The binder covers a surface of a bacterial DUF4258 domain-containing protein that is made largely of beta strands and their adjoining loops, with the chain's C-terminal tail and part of a helix at its edges. The binder is a nanobody, numbered sequentially along its chain rather than by an antibody scheme. Every structure and every effect on binding described here is computed, not measured.

Target: MREVPNQIISLVKDHQVLFSAKARHQLDTGIFDSDDLIHSVLYGQVVKKERDEERAFHYKYTIIGPARSGITIYSCGKIVNLLEKAYFIITFHETR

Starting nanobody: EVQLVESGGGLVQAGGSLRLSCVASGIDISDHNLAWYRQPPGNERDWVATITPTLTFYADSVKGRFTVSRDNAKNTLYLQMNSLEPEDTATYYCWDSRYKIWGQGTLVTVSS

Co-folded model of the target and the binder:
Amino acid sequence: MREVPNQIISLVKDHQVLFSAKARHQLDTGIFDSDDLIHSVLYGQVVKKERDEERAFHYKYTIIGPARSGITIYSCGKIVNLLEKAYFIITFHETR
Amino acid sequence: EVQLVESGGGLVQAGGSLRLSCVASGIDISDHNLAWYRQPPGNERDWVATITPTLTFYADSVKGRFTVSRDNAKNTLYLQMNSLEPEDTATYYCWDSRYKIWGQGTLVTVSS
């Protein structure tokens, strides 16, 4: 449960990552960029896994991990399969 | 006055070990996210390791060799450094994420 699933790691390494409108806005106006979020998933740990209310047999992942600077980011995301499979980051914030 | 003070640095031969300490005063750090950074001579400060109340994270370059820990009773953050390499030579700083404060640093020199 603490390791980030290999499927998510692979998607993130291949830059198959999508962002919610809220997450995109935070990236545009905050101190973290998309590479920081990618880093936080790659080197992070899963702290919560919960059923996705919108899709049976799918999960949302809460991951805590370091930005490239080492500042810790809390993010929530899920795997989606639209035109192709991607990791969809729903929300994130700095942890203290 | 709030301070973080690092200690335990020094000169060590490659393959050796050191344990760094970071003692906090004026604040209680027991539930804080804390980190170690290092600044090699002439370079930028690089992230090394982070500890939260429940989790630890490491930069790839130190994973498996360094261990971050804390002793809440002593209000102290530690970095155990094993299998040291010349590339680990740097000034090591502790950092408190909640208050965004740095220590003054402790120099580690690893000779071949």

The first step combines N33->D in CDR1, T56->P in CDR2 and S97->K in CDR3, and comes out ahead in the prediction. The starting nanobody has no reliable placement on the target, whereas this one docks with all three new residues engaged. D33 hydrogen bonds to target T95, and the P56 backbone to target Q45. K97 lies against target E94, forms a salt bridge with it, and hydrogen bonds to both the backbone and side chain of target T95. The credit cannot be divided among the three, and all enter the parent sequence, the best design so far.

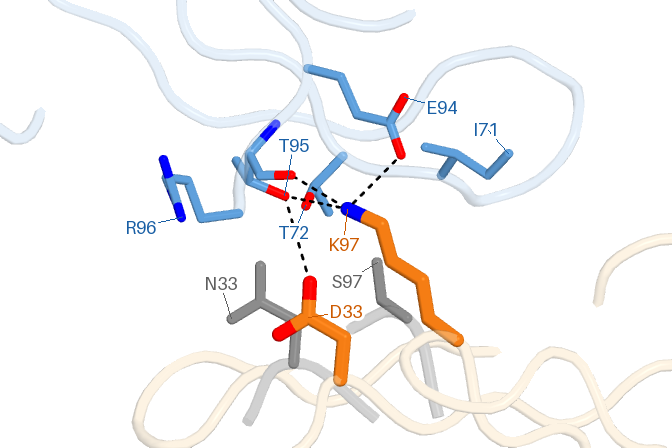
S97->K and N33->D near target I71, T72, E94, T95 and R96, with old side chains in gray, new ones in orange and target residues in blue. Each close-up shows one of several predicted models, with close polar atoms joined by dashes; the text goes by what most predictions agree on, which may be fewer bonds.

K97->Y is predicted to be severely damaging. With the lysine's bonds to target E94 and T95 removed, the nanobody no longer docks convincingly. Tyrosine can donate a hydrogen bond, but its rigid, uncharged ring is probably a poor substitute for a flexible amine beside a carboxylate.

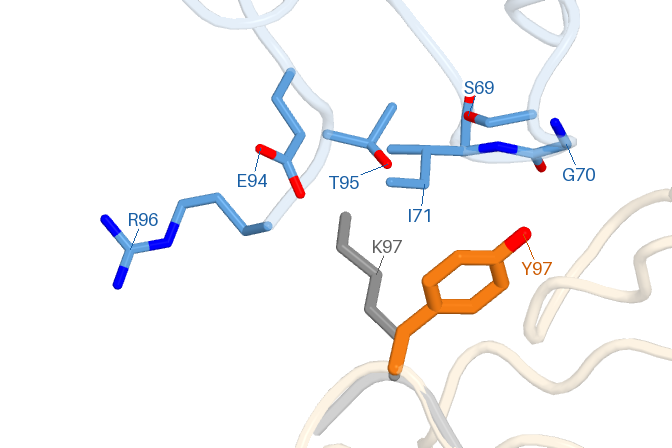
K97->Y, superimposed on the parent's pose, with target S69 to I71 and E94 to R96.

P53->E in CDR2 is predicted to be advantageous and is kept. Neither proline nor glutamate makes a lasting contact with the target here, so the contacts do not explain the gain.

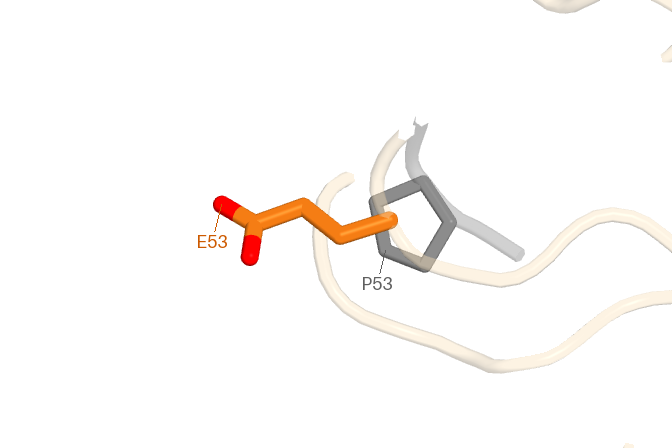
P53->E, with no target residue near enough to be drawn.

Next, K97->I comes out far behind in the prediction. No dependable binding mode remains. Isoleucine keeps some of lysine's hydrocarbon character but offers neither a charge for target E94 nor a side-chain donor for target T95, which suggests that nonpolar packing alone is not enough at this position.

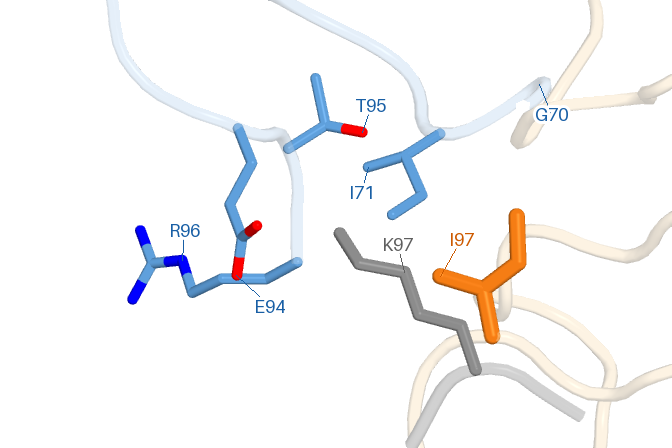
K97->I beside target G70, I71, E94, T95 and R96.

The CDR2 mutation T52->W comes out ahead in the prediction and joins the parent sequence. Threonine rests against target T72, while tryptophan lies against target I64 and T95, and binder L55 picks up a contact with target Q45. The broad indole plausibly buries more nonpolar surface, particularly on the isoleucine, than a small side chain can reach.

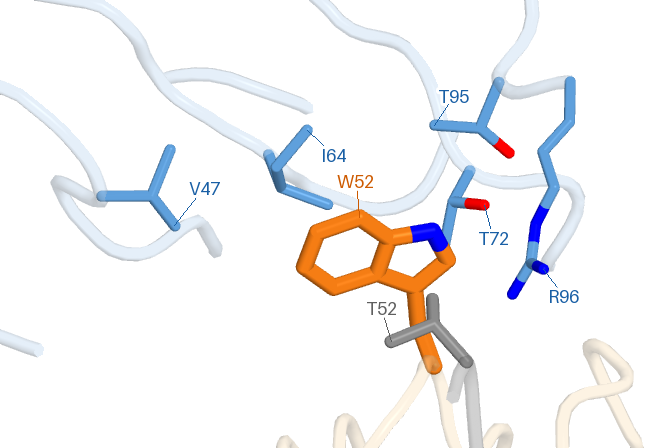
T52->W among target V47, I64, T72, T95 and R96.

D33->I is predicted to be highly damaging. In the parent sequence, aspartate hydrogen bonds to target T72 and T95; with isoleucine, the model cannot settle on a placement. The likely cause is that a nonpolar side chain leaves both threonine hydroxyls without their partner.

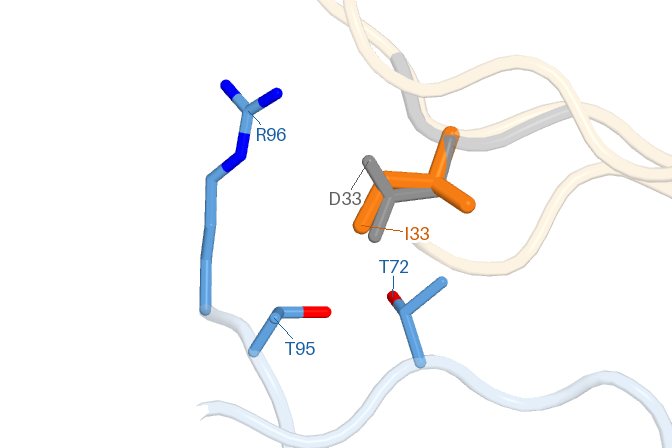
D33->I, overlaid on the parent's pose, next to target T72, T95 and R96.

A step combining D31->T, W52->T and K97->S falls far behind in the prediction. D31 has no stable contact to lose, but the other two mutations remove the tryptophan from target I64 and T95 and the lysine from target E94 and T95, and docking becomes uncertain. Both restore starting residues and are plausible culprits, though their shares cannot be separated.

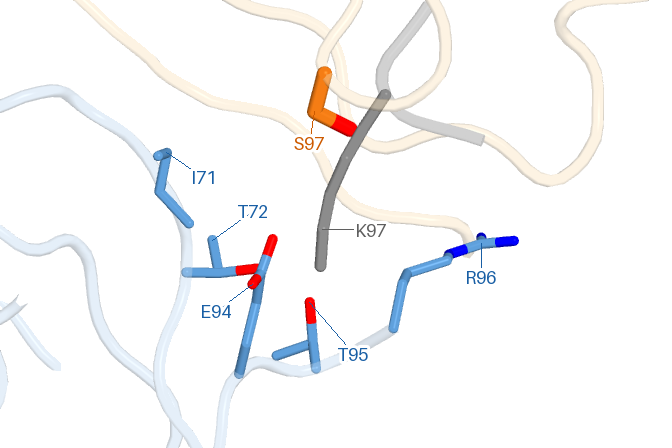
K97->S with target I71, T72, E94, T95 and R96.

Together, T50->K, F57->R and K97->G are predicted to be very damaging. In the parent sequence, T50 hydrogen bonds to the backbone of target G70, and F57 touches target G44, Q45, I64, G65, P66 and T72. The variant has no trustworthy pose. Long, charged side chains probably fit these close contacts badly, but the loss of K97 could account for the result by itself.

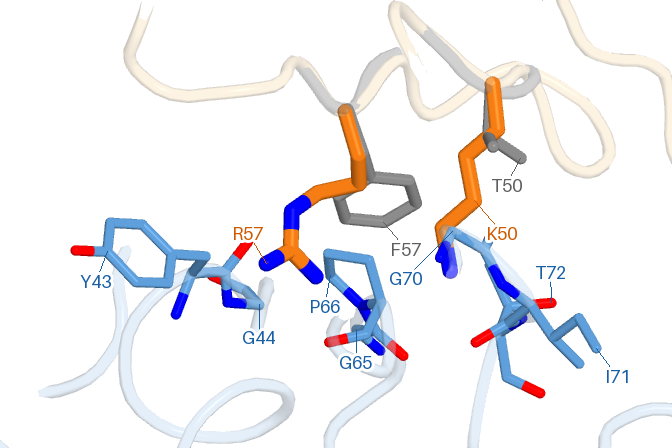
F57->R and T50->K, placed on the parent's pose, near target Y43, G44, G65, P66 and G70 to T72.

The CDR1 set D31->W, H32->Y and D33->T is predicted to be tolerated, with about no net change. Position 31 stays off the target, while Y32 gains a contact with target R96 that histidine lacks. T33 trades aspartate's bonds to target T72 and T95 for main-chain and side-chain hydrogen bonds to the backbone of target R96, and binder L55 loses target Q45. Gains and losses may cancel, and it seems another small polar residue can serve at position 33, at least with these neighbours. The parent sequence is unchanged.

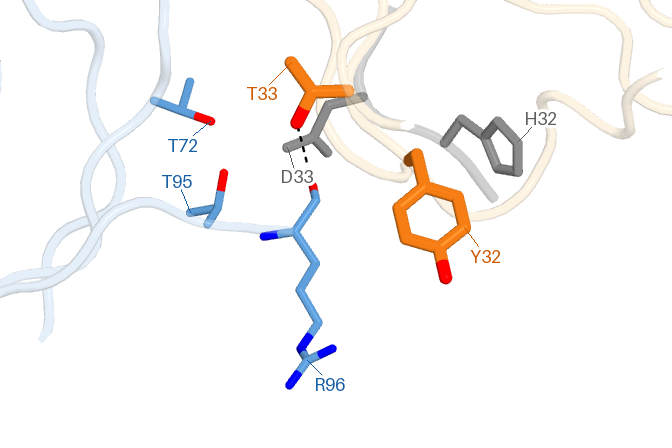
D33->T and H32->Y beside target T72, T95 and R96.

With D31->F, E53->M and P56->L, the design comes out far behind in the prediction. It loses its well-defined placement. Of the replaced residues, only P56 has a steady contact, its backbone hydrogen bond to target Q45. Leucine could in principle make that bond too, so proline's restraint on loop shape may be what is missing, although the other two mutations could contribute.

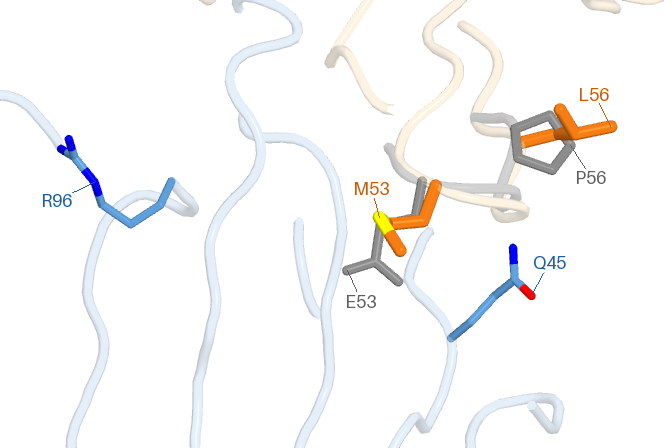
P56->L and E53->M with target Q45 and R96.

D31->H alone is predicted to be tolerated, finishing about level, and is not kept. Neither side chain engages the target steadily, consistent with a position that matters little to this interface.

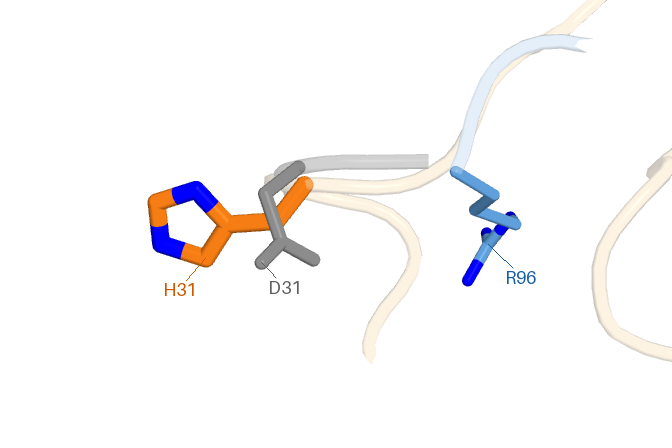
D31->H and target R96.

L55->V in CDR2 is predicted to be damaging. Valine still touches target M1 and Q45, as leucine does, but its neighbours change: binder W52 gains target V47, while P56 loses its hydrogen bond to target Q45 and F57 loses contact with that same residue. The shorter, beta-branched side chain may shift how the loop sits on the strand.

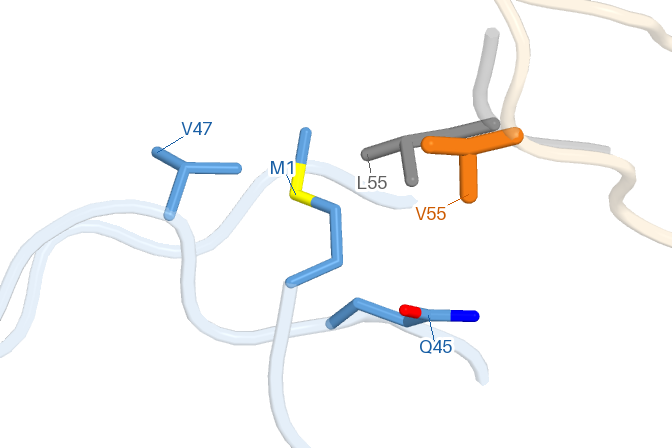
L55->V near target M1, Q45 and V47.

The combination H32->Q, L34->V and Y99->G comes out ahead in the prediction, and all three are carried forward. Where histidine has no lasting contact, Q32 hydrogen bonds to the backbone of target R96. Binder D33 also settles against target T72 and gains a hydrogen bond to its backbone. Positions 34 and 99 have no steady contact before or after. A better seated CDR1 is a reasonable reading, but no single mutation is isolated.

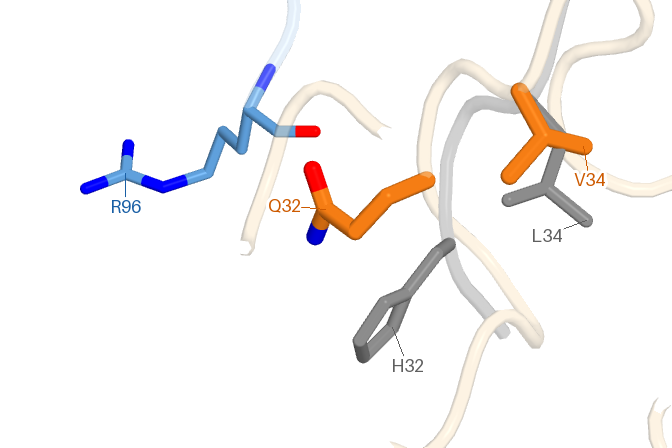
H32->Q and L34->V with target R96.

P56->R is predicted to be strongly damaging. The backbone hydrogen bond to target Q45 survives, so the contacts do not explain the drop. As with the earlier leucine variant, losing proline's rigidity is one possibility.

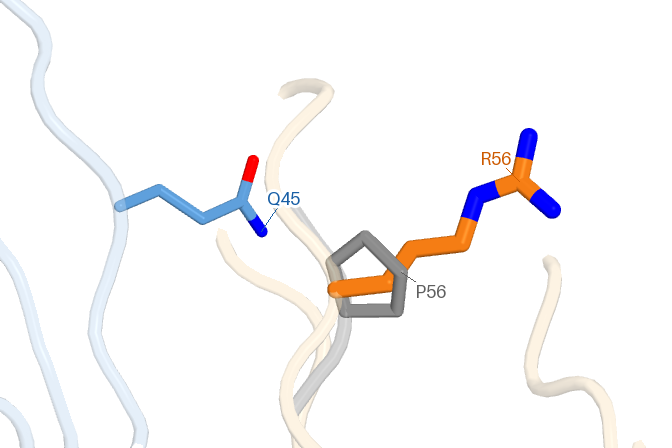
P56->R next to target Q45.

F57->M lands far behind in the prediction. Phenylalanine spreads over target G44, Q45, I64, G65, P66 and T72, whereas the methionine variant cannot be placed reliably. Glycines expose flat backbone and proline stacks well with aromatic rings, so this patch probably calls for a ring's shape as well as its hydrophobicity.

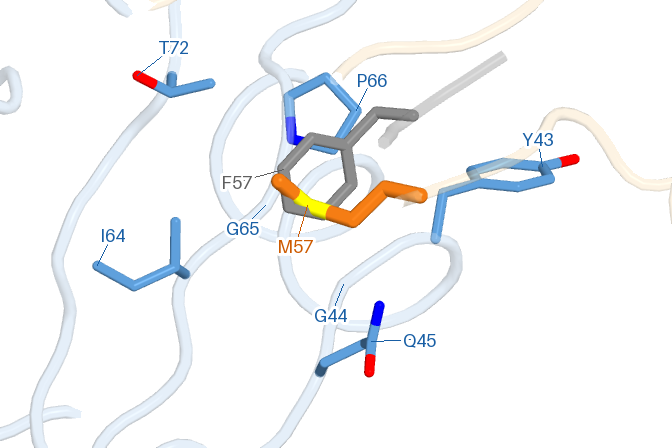
F57->M against target Y43 to Q45, I64 to P66 and T72.

L55->F comes out behind in the prediction. Both residues touch target M1, and binder K97 regains packing against target E94, so the contacts give no clear reason. Since valine also does worse, leucine's particular size and shape may suit this spot.

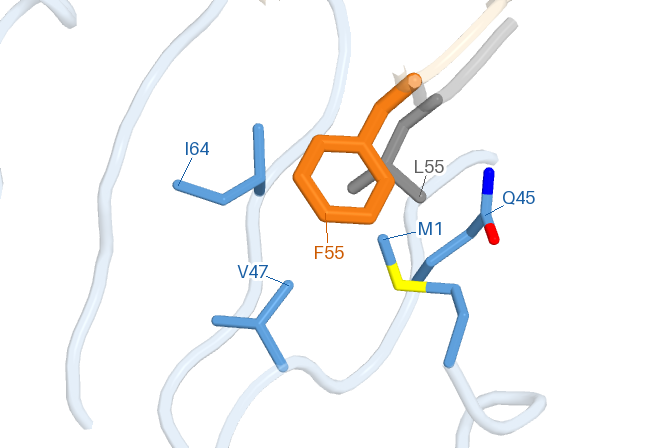
L55->F among target M1, Q45, V47 and I64.

R98->K in CDR3 is predicted to be advantageous and is kept. Neither residue holds a contact with the target, and the positive charge is conserved. Binder D33 recovers a hydrogen bond to target T95, so the benefit may be indirect.

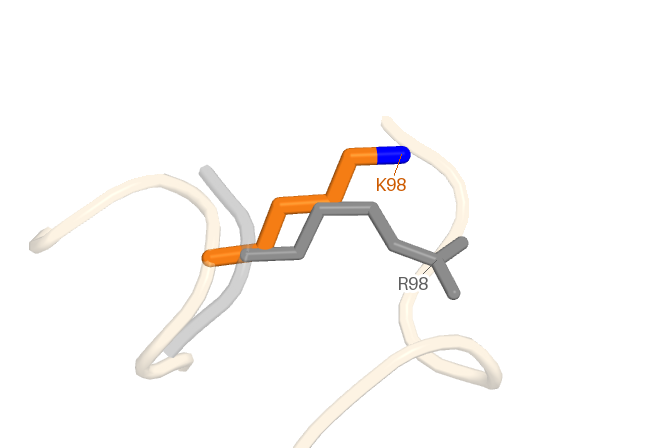
R98->K, with no target residue close enough to show.

That step gives the best design overall, far ahead of the start in the prediction and with a confidently modelled interface. It carries H32->Q, N33->D, L34->V, T52->W, P53->E, T56->P, S97->K, R98->K and Y99->G.

Final nanobody: EVQLVESGGGLVQAGGSLRLSCVASGIDISDQDVAWYRQPPGNERDWVATIWETLPFYADSVKGRFTVSRDNAKNTLYLQMNSLEPEDTATYYCWDKKGKIWGQGTLVTVSS

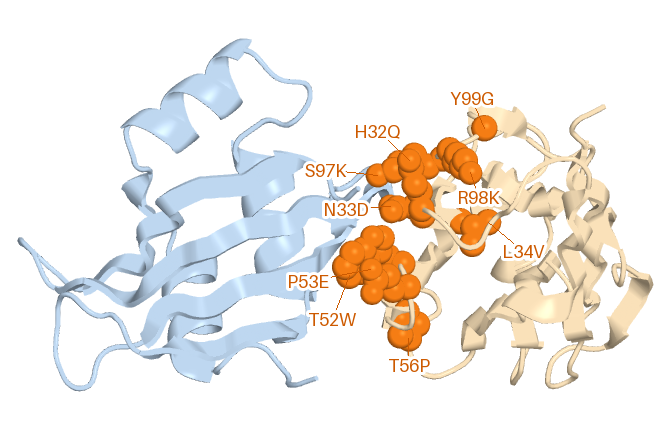
The whole final complex, with the target in pale blue, the binder in pale orange and side chains that differ from the start as orange spheres.

The predictions favor a binder that meets this target with two kinds of chemistry. Toward the target's C-terminus they favor polar residues: lysine at binder position 97 for target E94 and T95, and a small hydrogen-bonding residue at 33, where aspartate bridges target T72 and T95. Binder Q32 rests against target R96 in the final model.

Across the strands they favor aromatic residues in CDR2, with F57 on the patch around target G44, G65 and P66, and W52 on target I64 and T95. Between these, proline is preferred at 56, beside target Q45, and leucine at 55, against target M1. Further contacts, never tested individually, complete the modelled interface: binder T50 with target G70, binder W95 with target I71, and the framework's Y37 with target S69, W47 with target P66, S69 and G70, and D60 with target Y43.

Binder position 31 appears to allow variation, while E53 and K98 are favored without steady contacts of their own. What the predictions argue against is an uncharged residue at 97, a purely nonpolar one at 33, loss of the ring at 57, replacement of proline at 56, and a smaller or larger substitute for leucine at 55.